A largely hydrophobic patch with polar groups scattered through it asks two things of a binder: to cover the nonpolar side chains and to find partners for any hydroxyls and backbone groups it buries. Here that patch belonged to ADP-ribosylation Crystallin J1 from Lentilactobacillus, and the binder was a helical miniprotein of 77 residues.

Target sequence: MYSTSYLLFQSLTAVALGDALGVPFQFEKRSKLLENPINTMIGYQTFNVPAGTWSDDTSLSIASLVSLTLGFNLHDLMTRYSQWYHFGDYTPFGKPFDIGKTTQMAIERFDAGVSPSLCGGNSEMDNGNGALMRMMPLAFFILTDYRSYQFNDQVVDLIHQYTATTHRHPRSLVASGILTNVIIRVIQNPNKYAMLRAVKEALDYYRTKPEFEAEIPFFDQLEDPSFLRQPK

Starting binder: SEDQEALREFVSAYKEIILAQLRAMAKGYKGNPKKKKALKKILKAVKKHFTFLMEKAEFSEEEMQKFYRELEEIKNS

Backbone model:
Amino acid sequence: MYSTSYLLFQSLTAVALGDALGVPFQFEKRSKLLENPINTMIGYQTFNVPAGTWSDDTSLSIASLVSLTLGFNLHDLMTRYSQWYHFGDYTPFGKPFDIGKTTQMAIERFDAGVSPSLCGGNSEMDNGNGALMRMMPLAFFILTDYRSYQFNDQVVDLIHQYTATTHRHPRSLVASGILTNVIIRVIQNPNKYAMLRAVKEALDYYRTKPEFEAEIPFFDQLEDPSFLRQPK
Amino acid sequence: SEDQEALREFVSAYKEIILAQLRAMAKGYKGNPKKKKALKKILKAVKKHFTFLMEKAEFSEEEMQKFYRELEEIKNS
């Protein structure tokens, strides 16, 4: 049985990333979040819906994993997102459930011929957790295709290009880098401190980058172990 | 180990969410040969994705074969 503390750290990291991105949370008591940390973490990080329902985040995750099995190709990725938006591919019903505005506008720019990595919204109003929901397929792609994974310029650029297809604001890019590194490090070393080390590793990387300097304060609390243990 | 069991539960929960949506898609695609062909390609990618994760999480061979049977049932539904 894995420890409640381990799942709690993962769940609180996802909440803290959403808060740093300015996503309005429906209030949930910490005690309710702790009752089923796996479903809370997955529902919050990957699927922003109750467990057991279908979702647009699941549709985009499936589209992403299909694209990534063919190699890293942002045009193919955005083509599949466009097919999801227009034809309901990857859904049971032939239409999306409830597309987010930033994602919708990114797809419409792609349809108009904008280069995939320039399609994402770049304003503070475009920050949100939408890009975070599809990081699991990317983390898998990075891990299977990189024998000696490191959170370096090459990997970070790949994460940012992928994220920028829908969300290009530097705060969203940093959040996606942090989350992707957490996912990979937890998969590689499933121990109770891997998440904290992965957060620190990613933030240390971004502290060396002037273009992300203004965004770092939004994520500082993720490095405080007492934050992850605080009940409220 | 306890950490390895946590990883298995994480992978299992993620797998079940993807499977639930794939089952709903298969039901919605019934009677549409073009969409069922597309579903076969999707299932192949899903199999590759979760085979890696489940091996890394040290799922048993029996659990792996159960997952493959679930994918086959979706394909044939």

All structures were predicted, and every binding outcome was computed from their interfaces rather than measured.

The binder's first helix ran from the target's Pro190, past Met136, to Ser59 and the Tyr90 loop. Its second helix covered the target's Leu65, Val66 and Phe140. Each variant was compared with the baseline, the best design up to that point.

Once E2S and I18L were introduced, the binder was predicted to bind far more weakly. Position 2 lost the target's Tyr2, and Leu18 only grazed the target's Ile62, where isoleucine had rested. Although the binder's Lys35 gained a salt bridge to the target's Asp89, its Gln21 lost hydrogen bonds to the target's Ser59 and Ser55 backbone. Either swap could have been responsible.

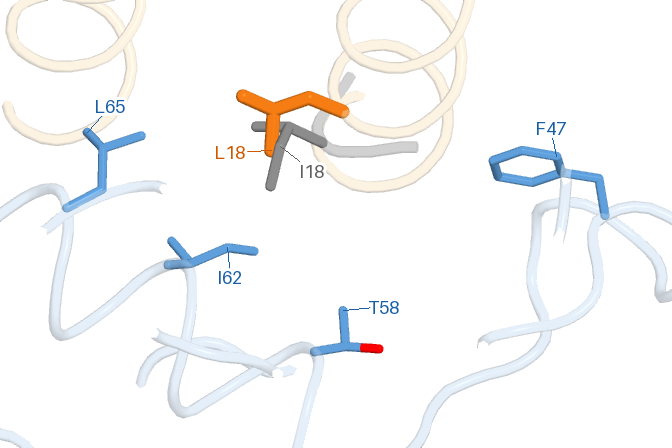
I18L near the target's Ile62 and Leu65, with the old side chain gray, the new one orange and target residues blue. Dashes in these pictures mark polar contacts in a single prediction; the discussion ignores those that don't recur across predictions.

With Q21H and F52H installed, the model gave a roughly equivalent binder, slightly or otherwise repositioned. His21 kept glutamine's hydrogen bonds to the target's Ser59 and Tyr90 backbone, suggesting that imidazole could partly replace the amide. His52 gave up phenylalanine's contacts with the target's Phe140, Leu143 and Thr144 at no evident net cost. The starting design stayed the baseline.

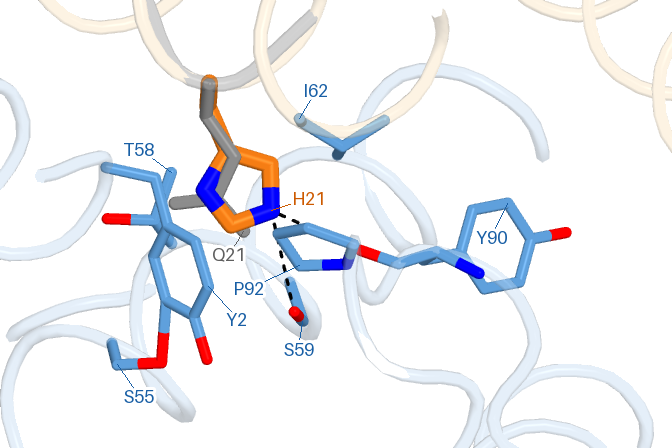
Q21H near the target's Ser59 and Tyr90, with the old binder laid onto the new pose.

What Q21T and F52K did to predicted binding was weaken it greatly. The binder moved, and Thr21 still touched the target's Trp54, Thr58 and Ile62 but made none of glutamine's hydrogen bonds. Lys52 found no lasting partner. Since His52 had also lacked one, I suspect that threonine's short reach mattered more, though this pair could not prove it.

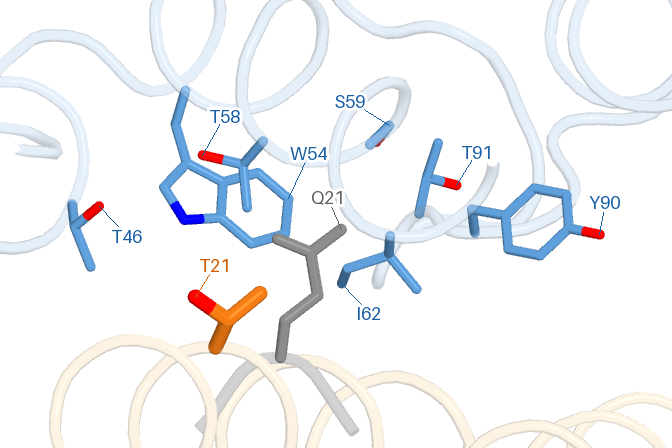
Q21T among the target's Trp54, Thr58, Ser59 and Ile62.

Following M25L, the binder was expected to bind more weakly. Leucine kept methionine's contacts with the target's Tyr90, Thr91 and Pro92 and added Trp54. But the binder settled differently: its Ile18 left the target's Ile62, and its Gln21 lost the bonds to Ser55 and Ser59. A branched side chain may have fitted this loop less easily than flexible methionine.

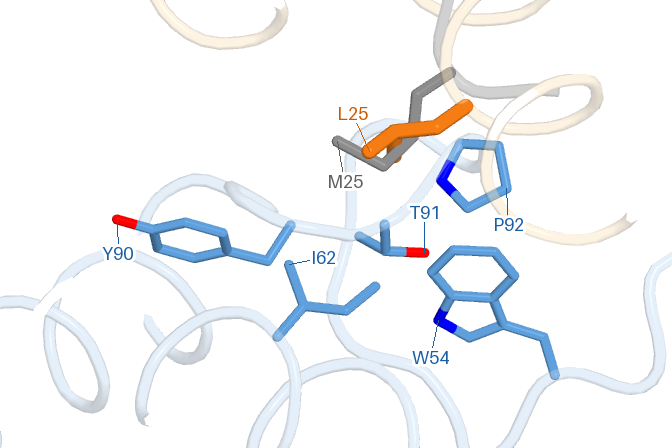
M25L beside the target's Trp54, Tyr90, Thr91 and Pro92.

Once Y14T and Y29D were made, predicted binding became far weaker. The binder's Tyr14 had lain against the target's Met136, and its Tyr29 had brushed Tyr90 and Thr91. The variant could not be placed reliably, so the cost of losing either aromatic ring remained unknown.

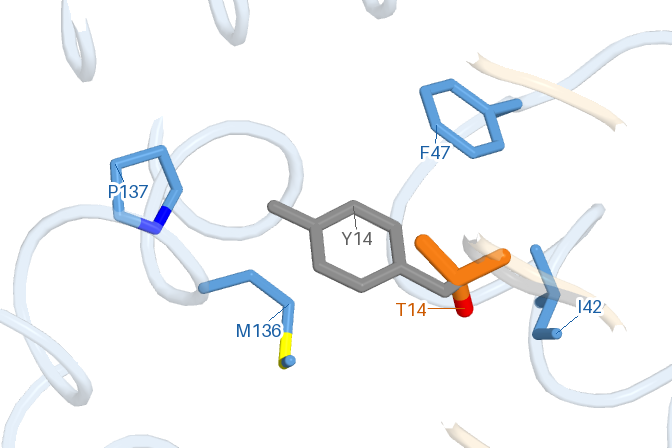
Y14T near the target's Met136 and Pro137, with the variant laid onto the earlier design's pose.

With A20E installed, the binder proved superior in the model and became the baseline. Ala20 had made no consistent contact, and glutamate only skimmed the target's Thr40. A carboxylate suits a solvent-exposed rim, but the contacts did not explain the gain.

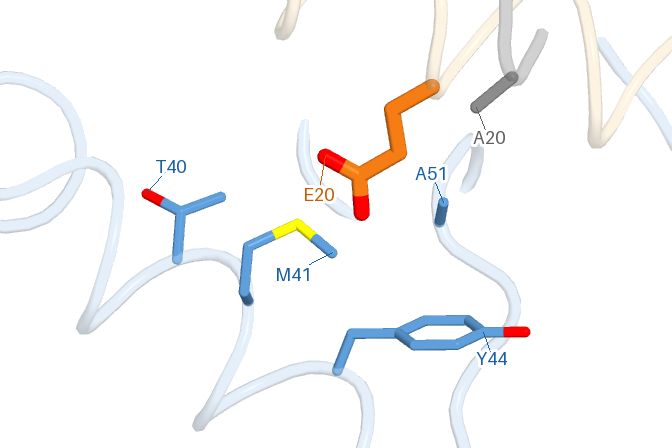
A20E near the target's Thr40, Met41 and Tyr44.

What Q21A did to computed binding was weaken it sharply. Glutamine had bonded to the target's Ser59 and Tyr90 backbone while lying against Thr58 and Ile62, whereas alanine touched only Trp54. The binder shifted, and its Ile18 lost the target's Ile62. This lone swap, read alongside histidine and threonine, implied that position 21 needed a polar group with enough reach.

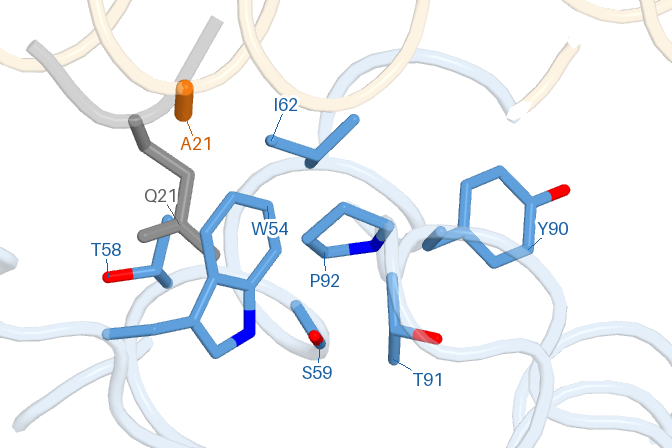
Q21A near the target's Trp54, Ser59, Ile62 and Tyr90.

Following A13S and L53K, the binder was predicted to hold the target more weakly. In an altered pose, Ser13 reached the target's Ile38, which alanine had not. Lys53 kept leucine's contact with the target's Phe140, bonded to its backbone and added Thr144. Putting a charge on this nonpolar surface may have cost more than those contacts returned, but serine could share the blame.

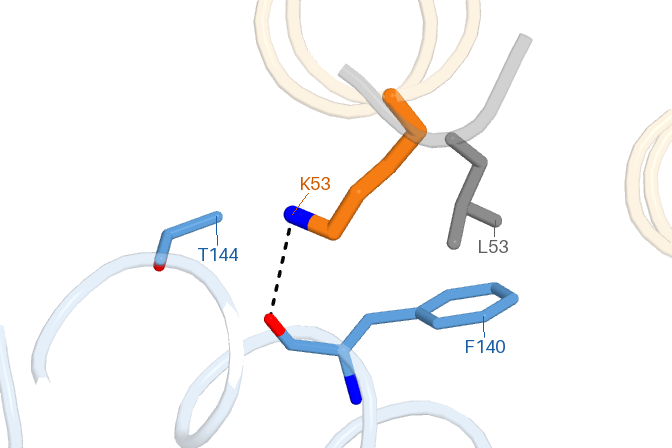
L53K beside the target's Phe140 and Thr144.

Once A6L and A24I were introduced, the modelled binder became far weaker. Leu6 gained the target's Tyr6 and Pro190, and Ile24 added Trp54 to alanine's contact with Pro92. Meanwhile the binder's Gln21 lost the target's Ser59, and both it and Ile18 came off Ile62. The added bulk probably levered the helix out of its seat.

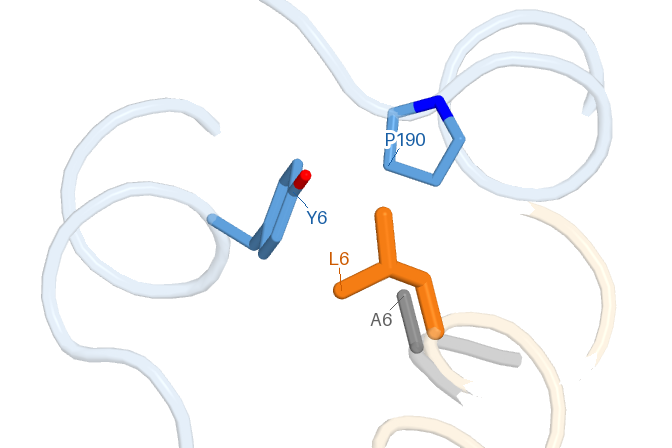
A6L near the target's Tyr6 and Pro190, with the old binder laid onto the new pose.

With S12A and A24G installed, the prediction was for a superior binder, and both swaps joined Glu20 in the baseline. Position 12 stayed clear of the target, though alanine generally favors a helix. Gly24 only brushed the target's Pro92, where alanine had sat firmly. As the binder resettled, its Tyr29 bonded to the target's Tyr90 backbone and its Leu7 left Ile187. Glycine may have made room beside the loop, but neither swap was tested alone.

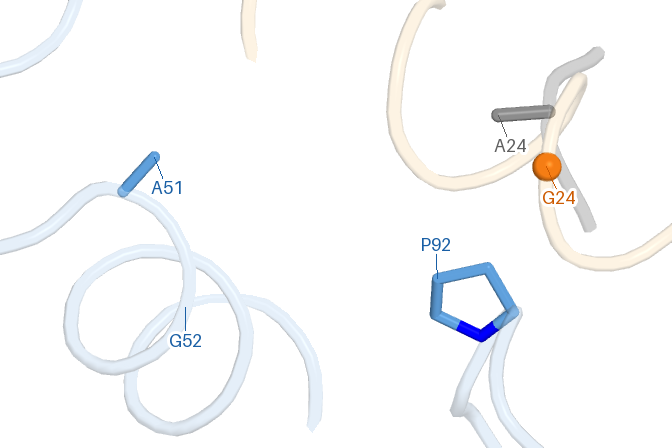
A24G near the target's Ala51, Gly52 and Pro92.

What A6S and A45G did to expected binding was weaken it. Ser6 picked up the target's Tyr6, while Gly45 lost alanine's hold on the target's Val66 and only skimmed Leu65 and Thr69. Removing that methyl group plausibly left a gap and loosened the second helix.

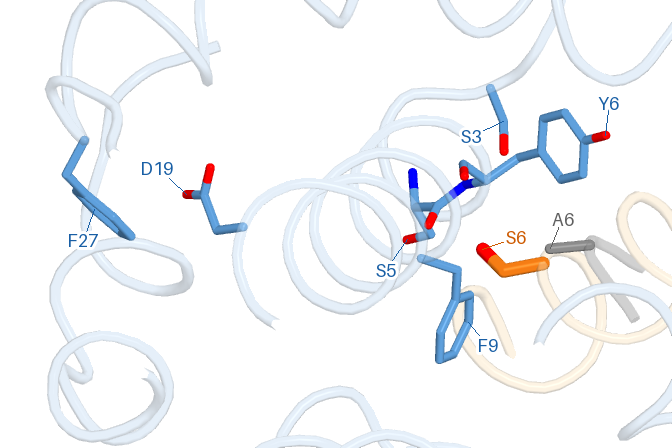
A6S near the target's Ser3, Ser5 and Tyr6.

Following I17Y and M25K, the binder was computed to bind far more weakly. Its Ile17 had rested on the target's Ile42 and Trp54, and its Met25 on Tyr90 and Thr91. No dependable complex emerged, so crowding by tyrosine and burial of lysine's charge were only possible explanations.

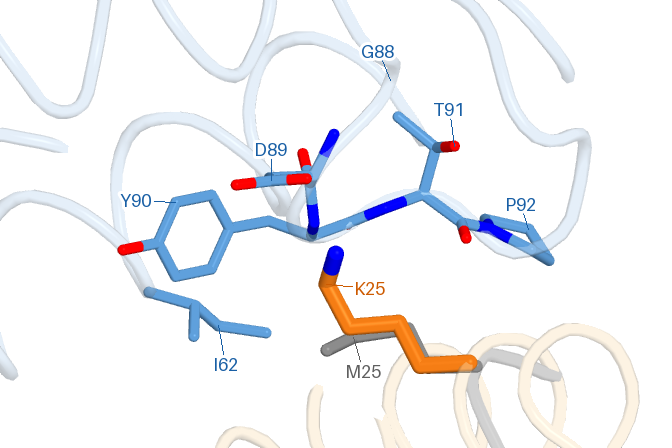
M25K near the target's Tyr90 and Thr91, with the variant laid onto the earlier design's pose.

Once D3Y and E16F were made, the binder became weaker in the prediction. Tyr3 traded aspartate's contact with the target's Pro190 for Lys192, keeping Asn191. Phe16 just reached the target's Gln45, where glutamate had lacked a partner. Both swaps replaced acids with rings that probably found little to bury against.

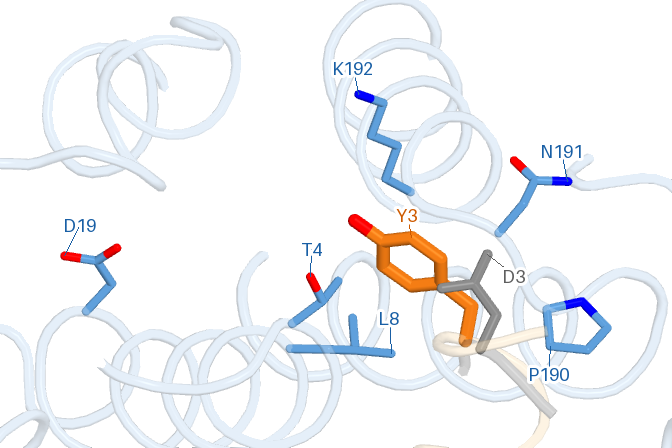
D3Y beside the target's Pro190, Asn191 and Lys192.

With A6D and F10I installed, the binder was modelled as inferior. Asp6 gained the target's Ser3 and Tyr6. Ile10 met the target's Tyr6 and Gln10 instead of Met136, which the binder's Leu53 also lost. Uncovering that methionine seemed a likely cost, although aspartate may have contributed.

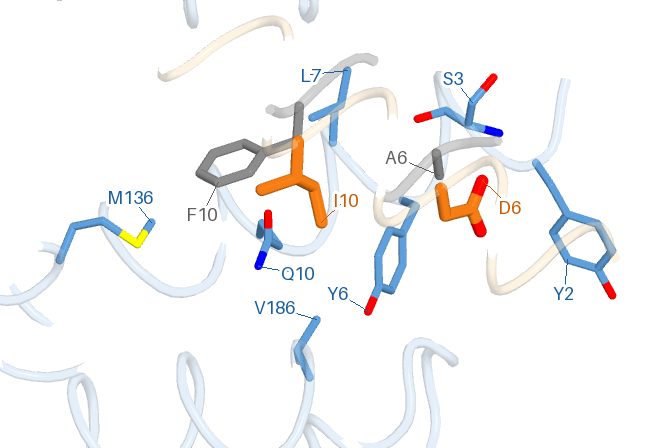
A6D and F10I near the target's Ser3, Tyr6, Gln10 and Met136.

What D3N and L53Y did to predicted binding was leave it about as it was, so neither was kept. Asn3 preserved the contacts with the target's Pro190 and Asn191. Tyr53 retained leucine's contact with the target's Met136, added Phe140 and Ile187, and bonded to the backbones of Met136 and Phe140. The richer contacts brought no clear benefit.

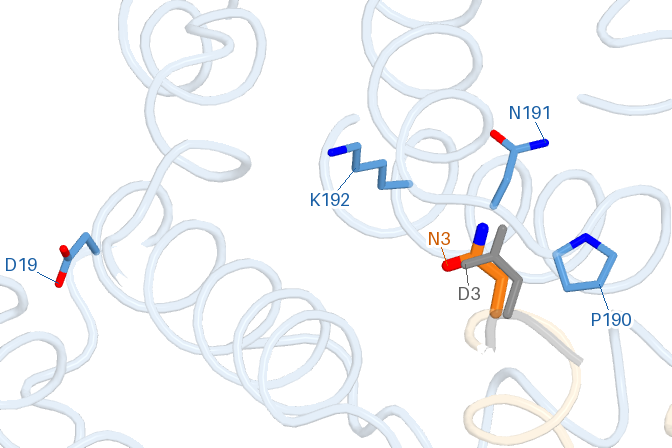
D3N beside the target's Pro190, Asn191 and Lys192.

The best design overall carried S12A, A20E and A24G. It was predicted to bind far better than the start, with a confidently modelled interface.

Final binder: SEDQEALREFVAAYKEIILEQLRGMAKGYKGNPKKKKALKKILKAVKKHFTFLMEKAEFSEEEMQKFYRELEEIKNS

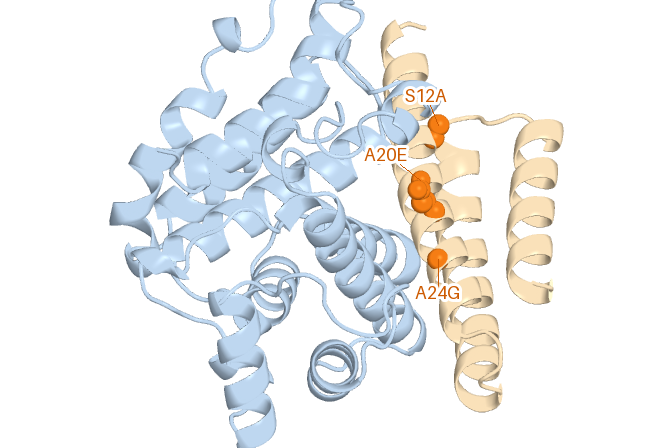
The final complex, with the target pale blue, the binder pale orange and side chains that differ from the start as orange spheres.

For this target, the predictions favored a long, neutral hydrogen-bonding side chain at binder position 21, reaching the target's Ser59 and Tyr90 backbone. Glutamine served, and histidine appeared tolerable. They also favored methionine over leucine at 25, against the target's Tyr90 loop.

Paired swaps gave less certain support to the binder's nonpolar contacts: aromatics at 10 and 14 over the target's Met136, isoleucines at 17 and 18, alanine at 45 against the target's Val66, and leucine or tyrosine at 53. Small residues were preferred at binder positions 12 and 24, and glutamate at 20. The predictions argued against shortening 21, putting lysine at 25 or 53, and adding bulk at 3, 6, 16 or 24. Extra contacts elsewhere never made up for losing the hydrogen bond to the target's Ser59.